User: The target is the GmrSD restriction endonucleases C-terminal domain-containing protein from Actinomycetes.

Target sequence: MIWADPSCDTRKKVILSETKLAPETGARCALSGGRWFSEYDQVWVTAASSLDFDVDHMVPLAEAWDSGASAWTAARREAYANDQGTPTSLIAVSGSSNRSKSDKDPADWLPVDAFRCEYATAWVATKLRWQLPADPAERDALTHLAEVCPNATVTYEQVPQ

Starting minibinder: MIRRVSFVLFFLLMKNGVVVDEEALRSFENNPEESEEMVRIMENGEGKPFREIFEAQKRVTERFIEKYRRAKR

This is the structural model for those sequences.
Amino acid sequence: MIWADPSCDTRKKVILSETKLAPETGARCALSGGRWFSEYDQVWVTAASSLDFDVDHMVPLAEAWDSGASAWTAARREAYANDQGTPTSLIAVSGSSNRSKSDKDPADWLPVDAFRCEYATAWVATKLRWQLPADPAERDALTHLAEVCPNATVTYEQVPQ
Amino acid sequence: MIRRVSFVLFFLLMKNGVVVDEEALRSFENNPEESEEMVRIMENGEGKPFREIFEAQKRVTERFIEKYRRAKR
């Protein structure tokens, strides 16, 4: 029996947790088959090993670095990078939408309308969870989103400093 | 401790220069006039224009901000 721990890294664990039709898992956590729904662009993805399928940090590692993670311990940055303690950190999405997003914040990039409120609340939840500030342009974009997402809630649990 | 906070409340606090931390969120929860009204606005918002829901939340949030700033002096 193959268990997931040593050969299933964070990326593969997220992929397995978000599947809509489970893939087969082989030796060294090799994945074949399966089906995912990319919320960023609302498309179905049917190949786990496709170049067009990525696990994204909704608040990018570069954004975290620029907003204060550069001063964290290496252990805290690693915990951020591998955070599976919340659904708001890591997401499996199409490669094309992930490339379009890159390391941009909500002032410069947003997913399609259907996911926009959830994305905005996840962004805020992550910043509250990890005590990361937002810059003025980012705050202005998120304020506008609050006007069009008035029933949305931000749910988070803080990671101690 | 898992926290849940209105998206509108969070942003109006931040936009008004209130540091949105555990103290601020707990203070809001301990003001039932505002916190319970916020819940009612959100529960009753289905089918209403977004602007109406937002403005109701804004009024509640602004009342809280005034109380919060007064308590901090």

All structures and binding outcomes here are computed predictions, not measurements.

Is Met1Lys/Ile2His/Arg4Ile in the binder a favourable change?

Model: No, it is predicted to be unfavourable. Lys1 keeps the backbone hydrogen bond to target Glu157, and Ile4 gains contact with target Thr153, but His2 loses isoleucine's packing against Glu157. That loss may matter, though the mutations are not tested separately.

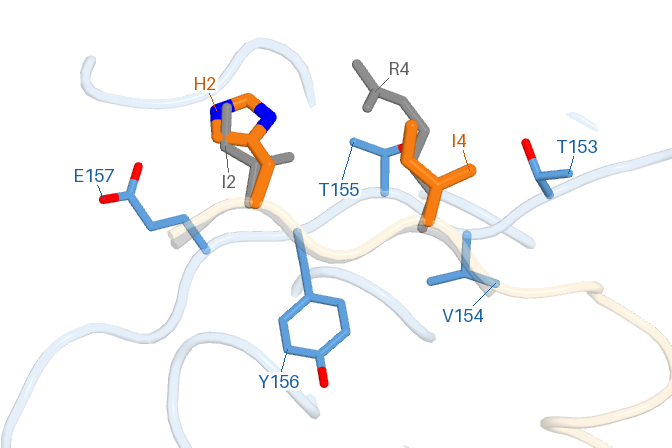
Arg4Ile and Ile2His beside target Thr153 to Glu157, with old side chains gray, new ones orange and target residues blue. Only one of the repeated predictions is pictured each time, with dashes for its possible hydrogen bonds; the discussion ignores those that don't recur across predictions.

User: Classify Phe11Val as affinity-enhancing, affinity-reducing or neutral.

Model: Strongly affinity-enhancing in the prediction, so it becomes the current lead. This first-helix position keeps target Leu142 and Thr143 and trades Val124 for Ala146. Binder Phe7 now reaches Val124, and binder Lys15 forms a salt bridge with target Asp140. The smaller side chain probably lets the helix settle better.

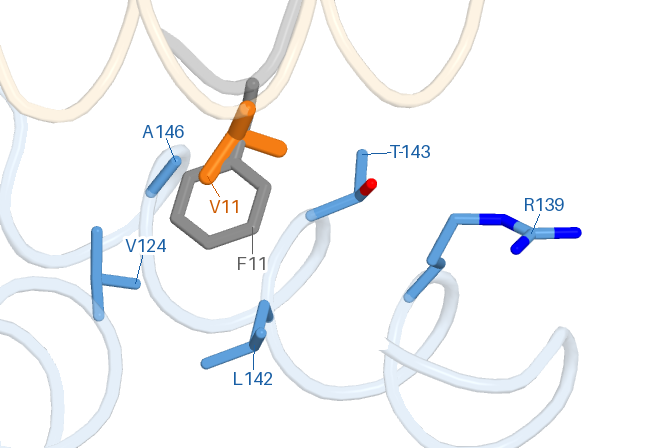
Phe11Val among target Val124, Leu142, Thr143 and Ala146.

User: What happens to binding with Arg3Val/Val20Ala/Glu22Arg?

Model: Predicted binding gets weaker. Val3 preserves the backbone pairing and packing with target Tyr156, while Arg22 finds no lasting partner. Ala20 largely gives up valine's contact with target Leu128, a plausible but unisolated cause.

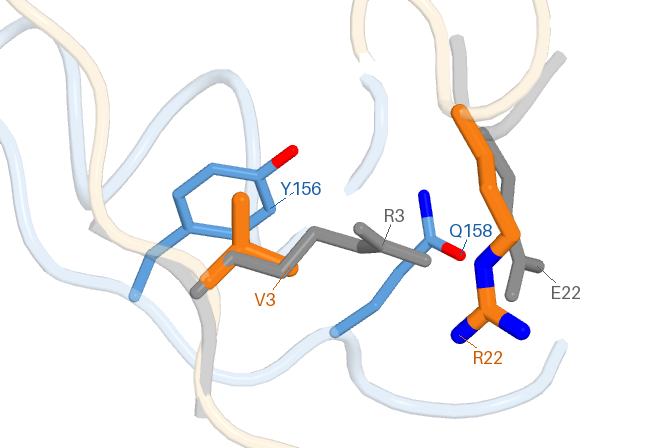
Arg3Val and Glu22Arg with target Tyr156 and Gln158.

User: Does Phe7Leu/Asn31His/Ile53Val weaken or strengthen the association?

Model: It strengthens the modelled association, and all three mutations join the current lead. Leu7 keeps target Val124, Ala146, Ala152 and Val154, including the backbone bond to Ala152, while shedding Ala120, Thr121, Leu145 and Cys149. Binder position 31 stays off the interface, position 53 stays against target Pro150, and Met14 gains target Ala134. Leucine may fit more comfortably, but no single mutation can take the credit.

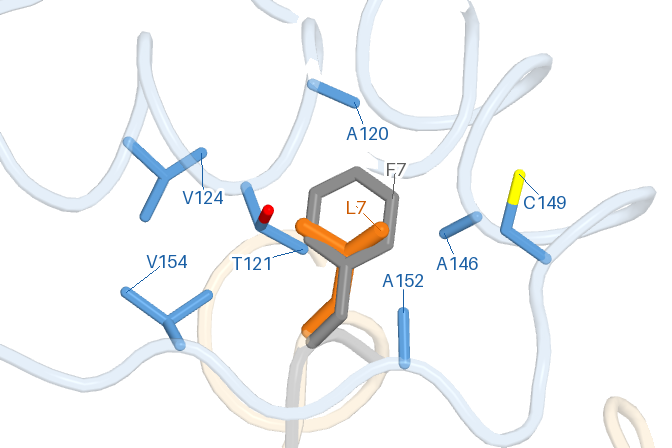
Phe7Leu among target Val124, Ala146, Ala152 and Val154.

User: Is the Val53Tyr candidate a better binder than the current lead?

Model: No, it is predicted to be much poorer. Tyrosine still rests on target Pro150, while binder Met14 loses target Ala134. The contacts explain little, though the large ring may crowd the fourth helix.

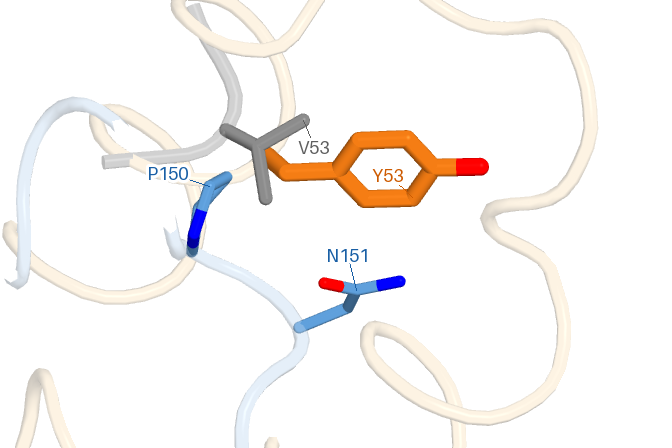
Val53Tyr beside target Pro150 and Asn151.

User: Is Phe54Trp favourable for binding?

Model: It is computed to be neutral, so Phe54 stays. Either ring lies against target Ala146 and Glu147, suggesting room for extra bulk but no reward. Binder Glu22 gains a hydrogen bond to target Tyr156, while Met14 leaves target Ala134.

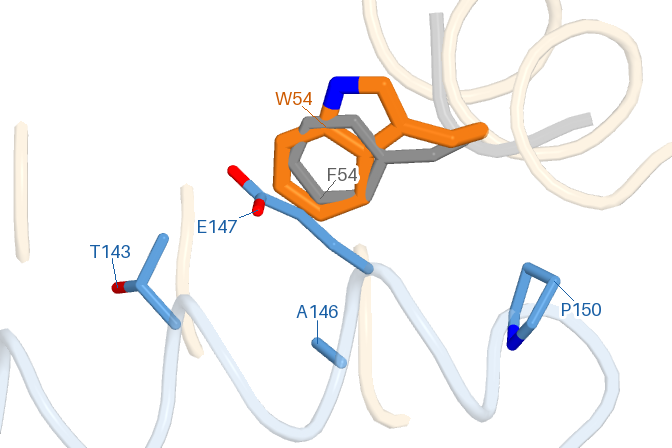
Phe54Trp near target Ala146 and Glu147.

User: How would you classify Arg3Lys?

Model: Neutral for predicted affinity, and it is not kept. Both residues pack against target Tyr156 and pair with its backbone, a bond that needs no particular side chain. Binder Glu22 also bonds to Tyr156, while Ile2 loses target Glu157.

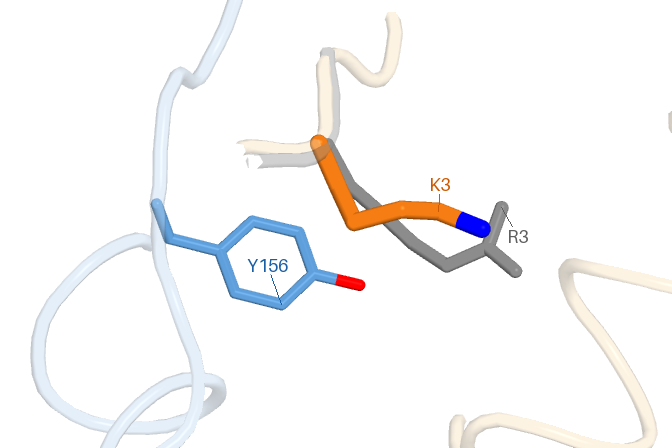
Arg3Lys beside target Tyr156.

User: What happens if we go with Glu46Arg?

Model: Expected binding is roughly unchanged, so Glu46 remains. This loop position only grazes target Asn151 with either charge, which may explain the indifference. Again binder Glu22 gains target Tyr156 and Met14 loses target Ala134.

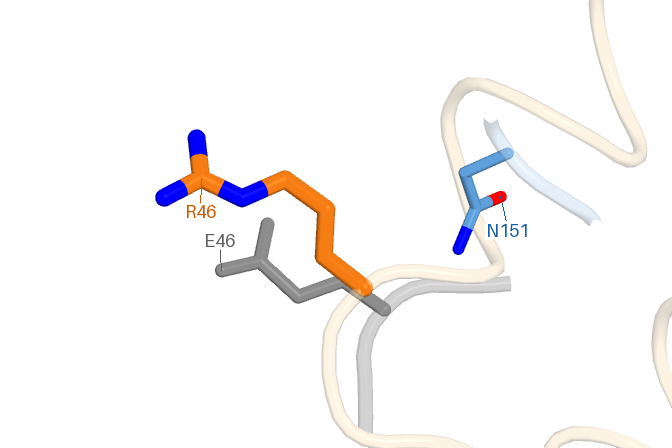
Glu46Arg near target Asn151.

User: Does Val11Ala/Met14Arg/Val53Ala weaken or strengthen the association?

Model: It greatly weakens the predicted association, and the binder sits differently. Position 11 loses target Leu142, Thr143 and Ala146, position 14 loses Ala134 and Arg139, and position 53 moves from Pro150 to Val154. Trimming two hydrophobic side chains and placing a positive charge near target Arg139 could all contribute.

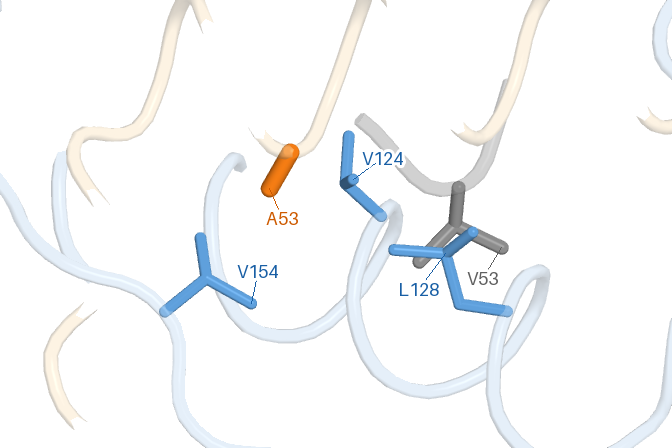
Val53Ala with target Val124, Leu128 and Val154, the old binder laid onto the new pose.

User: Does Val5Ala/Lys15Leu/Met42Gly bind better than the current lead?

Model: No, it is modelled as far poorer, also with a changed pose. Position 5 loses its backbone pairing with target Val154, Leu15 cannot form the salt bridge to target Asp140, and Gly42 lacks the side chain that met target Asn151. The blame cannot be divided among them.

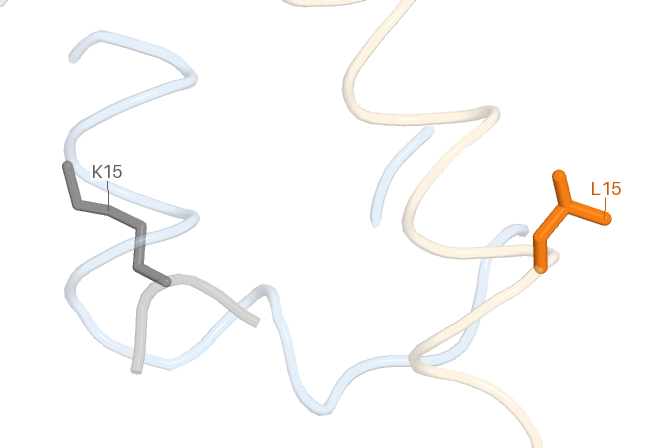
Lys15Leu, with the old binder laid onto the new pose and no target residue close enough to draw.

User: Would Phe54Asn be a favourable change?

Model: No, it is predicted to be highly unfavourable. Asparagine hydrogen-bonds to the backbone of target Ala146 but gives up the ring's packing on Ala146 and Glu147. Binder Val8 loses target Ala146 and Pro150, and Met14 loses target Ala134, although Met42 gains a backbone bond to target Asn151. New polar bonds apparently cannot replace the nonpolar cover.

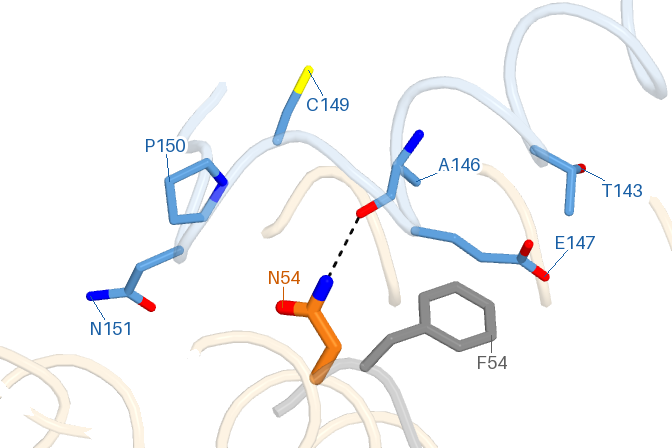
Phe54Asn near target Ala146, Glu147 and Pro150.

User: Classify Gly45Ala by its effect on affinity.

Model: Neutral in the prediction, so Gly45 stays. The added methyl turns a glancing contact with target Asn151 into packing, seemingly too small a gain to matter.

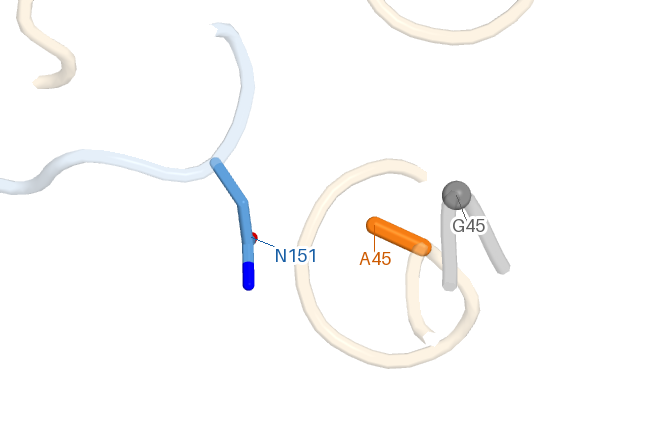
Gly45Ala beside target Asn151.

User: What does Phe50Pro do to binding?

Model: Computed binding is about the same, and the current lead stands. Proline keeps target Pro150 and lets go of Val148, suggesting that the ring's longer reach is dispensable.

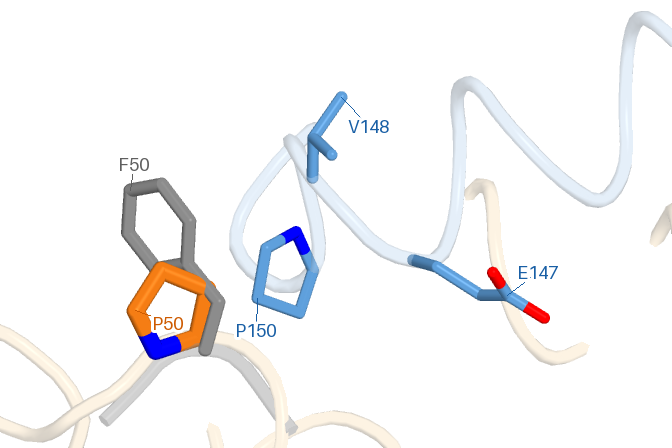
Phe50Pro near target Val148 and Pro150.

User: Does Glu22Pro strengthen or weaken the association?

Model: It sharply weakens the predicted association. Glu22 has no stable target partner in the current lead, and proline merely brushes target Gln158, so contacts do not explain this. Proline lacks a backbone amide hydrogen and restricts the chain, so it may distort the second helix.

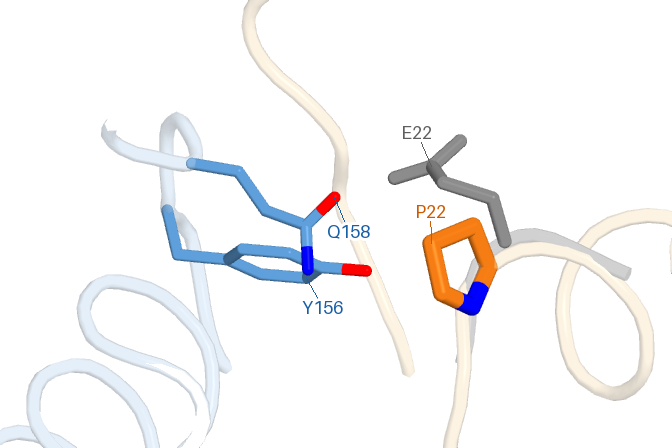
Glu22Pro with target Tyr156 and Gln158.

User: Is Leu7Met/Val20Tyr/Val53Phe a better binder than the current lead?

Model: No, it is expected to be much poorer. Met7 trades target Val124 for Ala120 and Thr121. Tyr20 leaves target Leu128 for Lys127, Leu132 and Pro133, and Phe53 adds target Asn151. Binder Arg4 and Leu25 lose target Thr155 and Tyr156, respectively. The ring at 53 echoes Val53Tyr, but any of the three could be responsible.

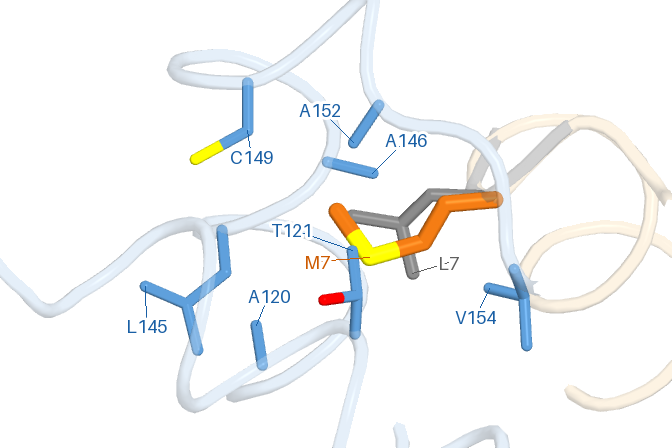
Leu7Met among target Ala120, Thr121, Ala146, Ala152 and Val154.

User: Is Met14Leu/Leu25Phe/Phe54Leu favourable?

Model: It is predicted to be neither favourable nor harmful, and is not carried forward. Leu14 keeps target Arg139 but loses Ala134, Phe25 adds target Leu128 to Tyr156, and Leu54 keeps target Glu147 but loses Ala146. Binder Lys15 and Glu22 pick up Arg139 and Tyr156, respectively. All three mutated sites stay hydrophobic, and gains may offset losses.

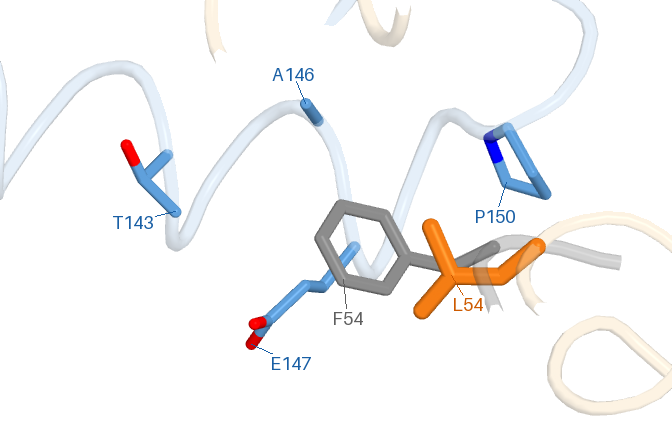
Phe54Leu near target Ala146 and Glu147.

User: Is Arg4Ser affinity-enhancing, affinity-reducing or neutral?

Model: Neutral as modelled, so Arg4 remains. Serine replaces packing against target Thr153 and Thr155 with a hydrogen bond to Thr155, apparently an even exchange on this polar stretch of strand.

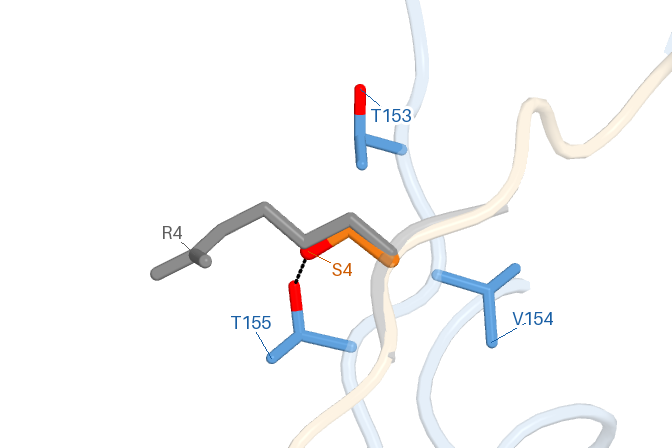
Arg4Ser beside target Thr153, Val154 and Thr155.

User: What happens to binding with Phe10Leu?

Model: Predicted binding improves, making this candidate the current lead. Leu10 keeps target Val124 and Leu128 and adds Val154, so a branched side chain may suit this aliphatic patch better than a flat ring. Binder Met14 gains a backbone hydrogen bond to target Arg139 and loses Ala134, while binder Arg4 and Leu25 lose target Thr153 and Tyr156, respectively.

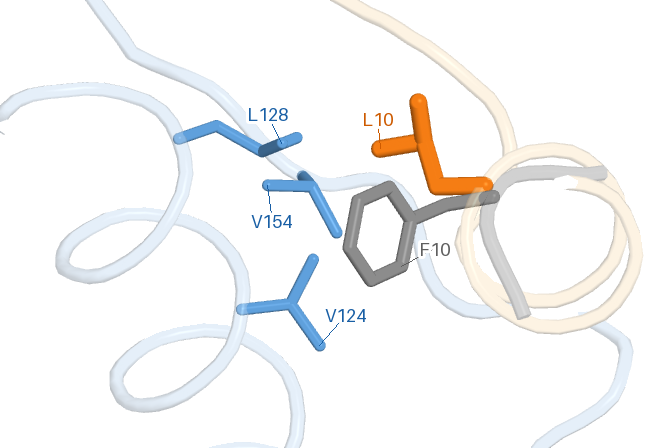
Phe10Leu among target Val124, Leu128 and Val154.

User: Which candidate is best overall, and what does this target want?

Model: The best carries Phe7Leu/Phe10Leu/Phe11Val/Asn31His/Ile53Val. It is predicted to bind far better than the start, with a confidently modelled interface.

Its sequence: MIRRVSLVLLVLLMKNGVVVDEEALRSFENHPEESEEMVRIMENGEGKPFREVFEAQKRVTERFIEKYRRAKR

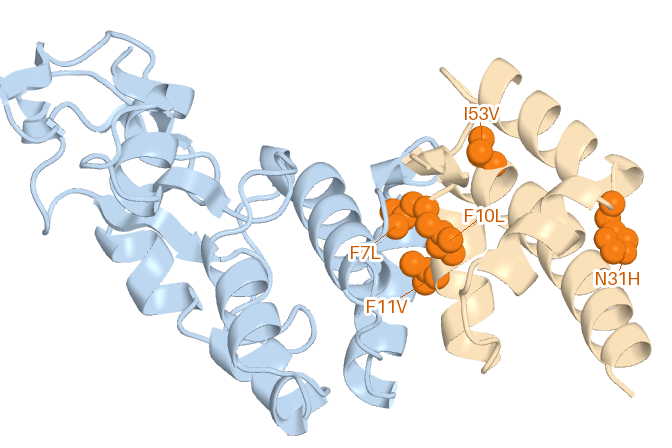
The final complex, with the target pale blue, the binder pale orange and side chains that differ from the start as orange spheres.

The predictions favour aliphatic side chains on the binder's first helix: Leu7, Val8, Leu10 and Val11 cover the target surface around Val124, Leu128, Leu142, Ala146 and Val154. Replacing phenylalanine helps on its own at 10 and 11, whereas Leu7 arrives only with other mutations. Nearby, binder Met14 meets target Arg139, Lys15 pairs with target Asp140, and Val20 touches target Leu128.

Binder positions 3, 5 and 7 bond through their backbones to target Tyr156, Val154 and Ala152, and side chains at 3 and 4 have some freedom. On the fourth helix, the predictions favour a modest hydrophobic residue at 53 against target Pro150 and a large one at 54 against Ala146 and Glu147, with binder Gln57 bonding to the Pro150 backbone.

They disfavour tyrosine, and perhaps any aromatic ring, at binder position 53, asparagine at 54, proline at 22, and combinations that strip several interface contacts at once.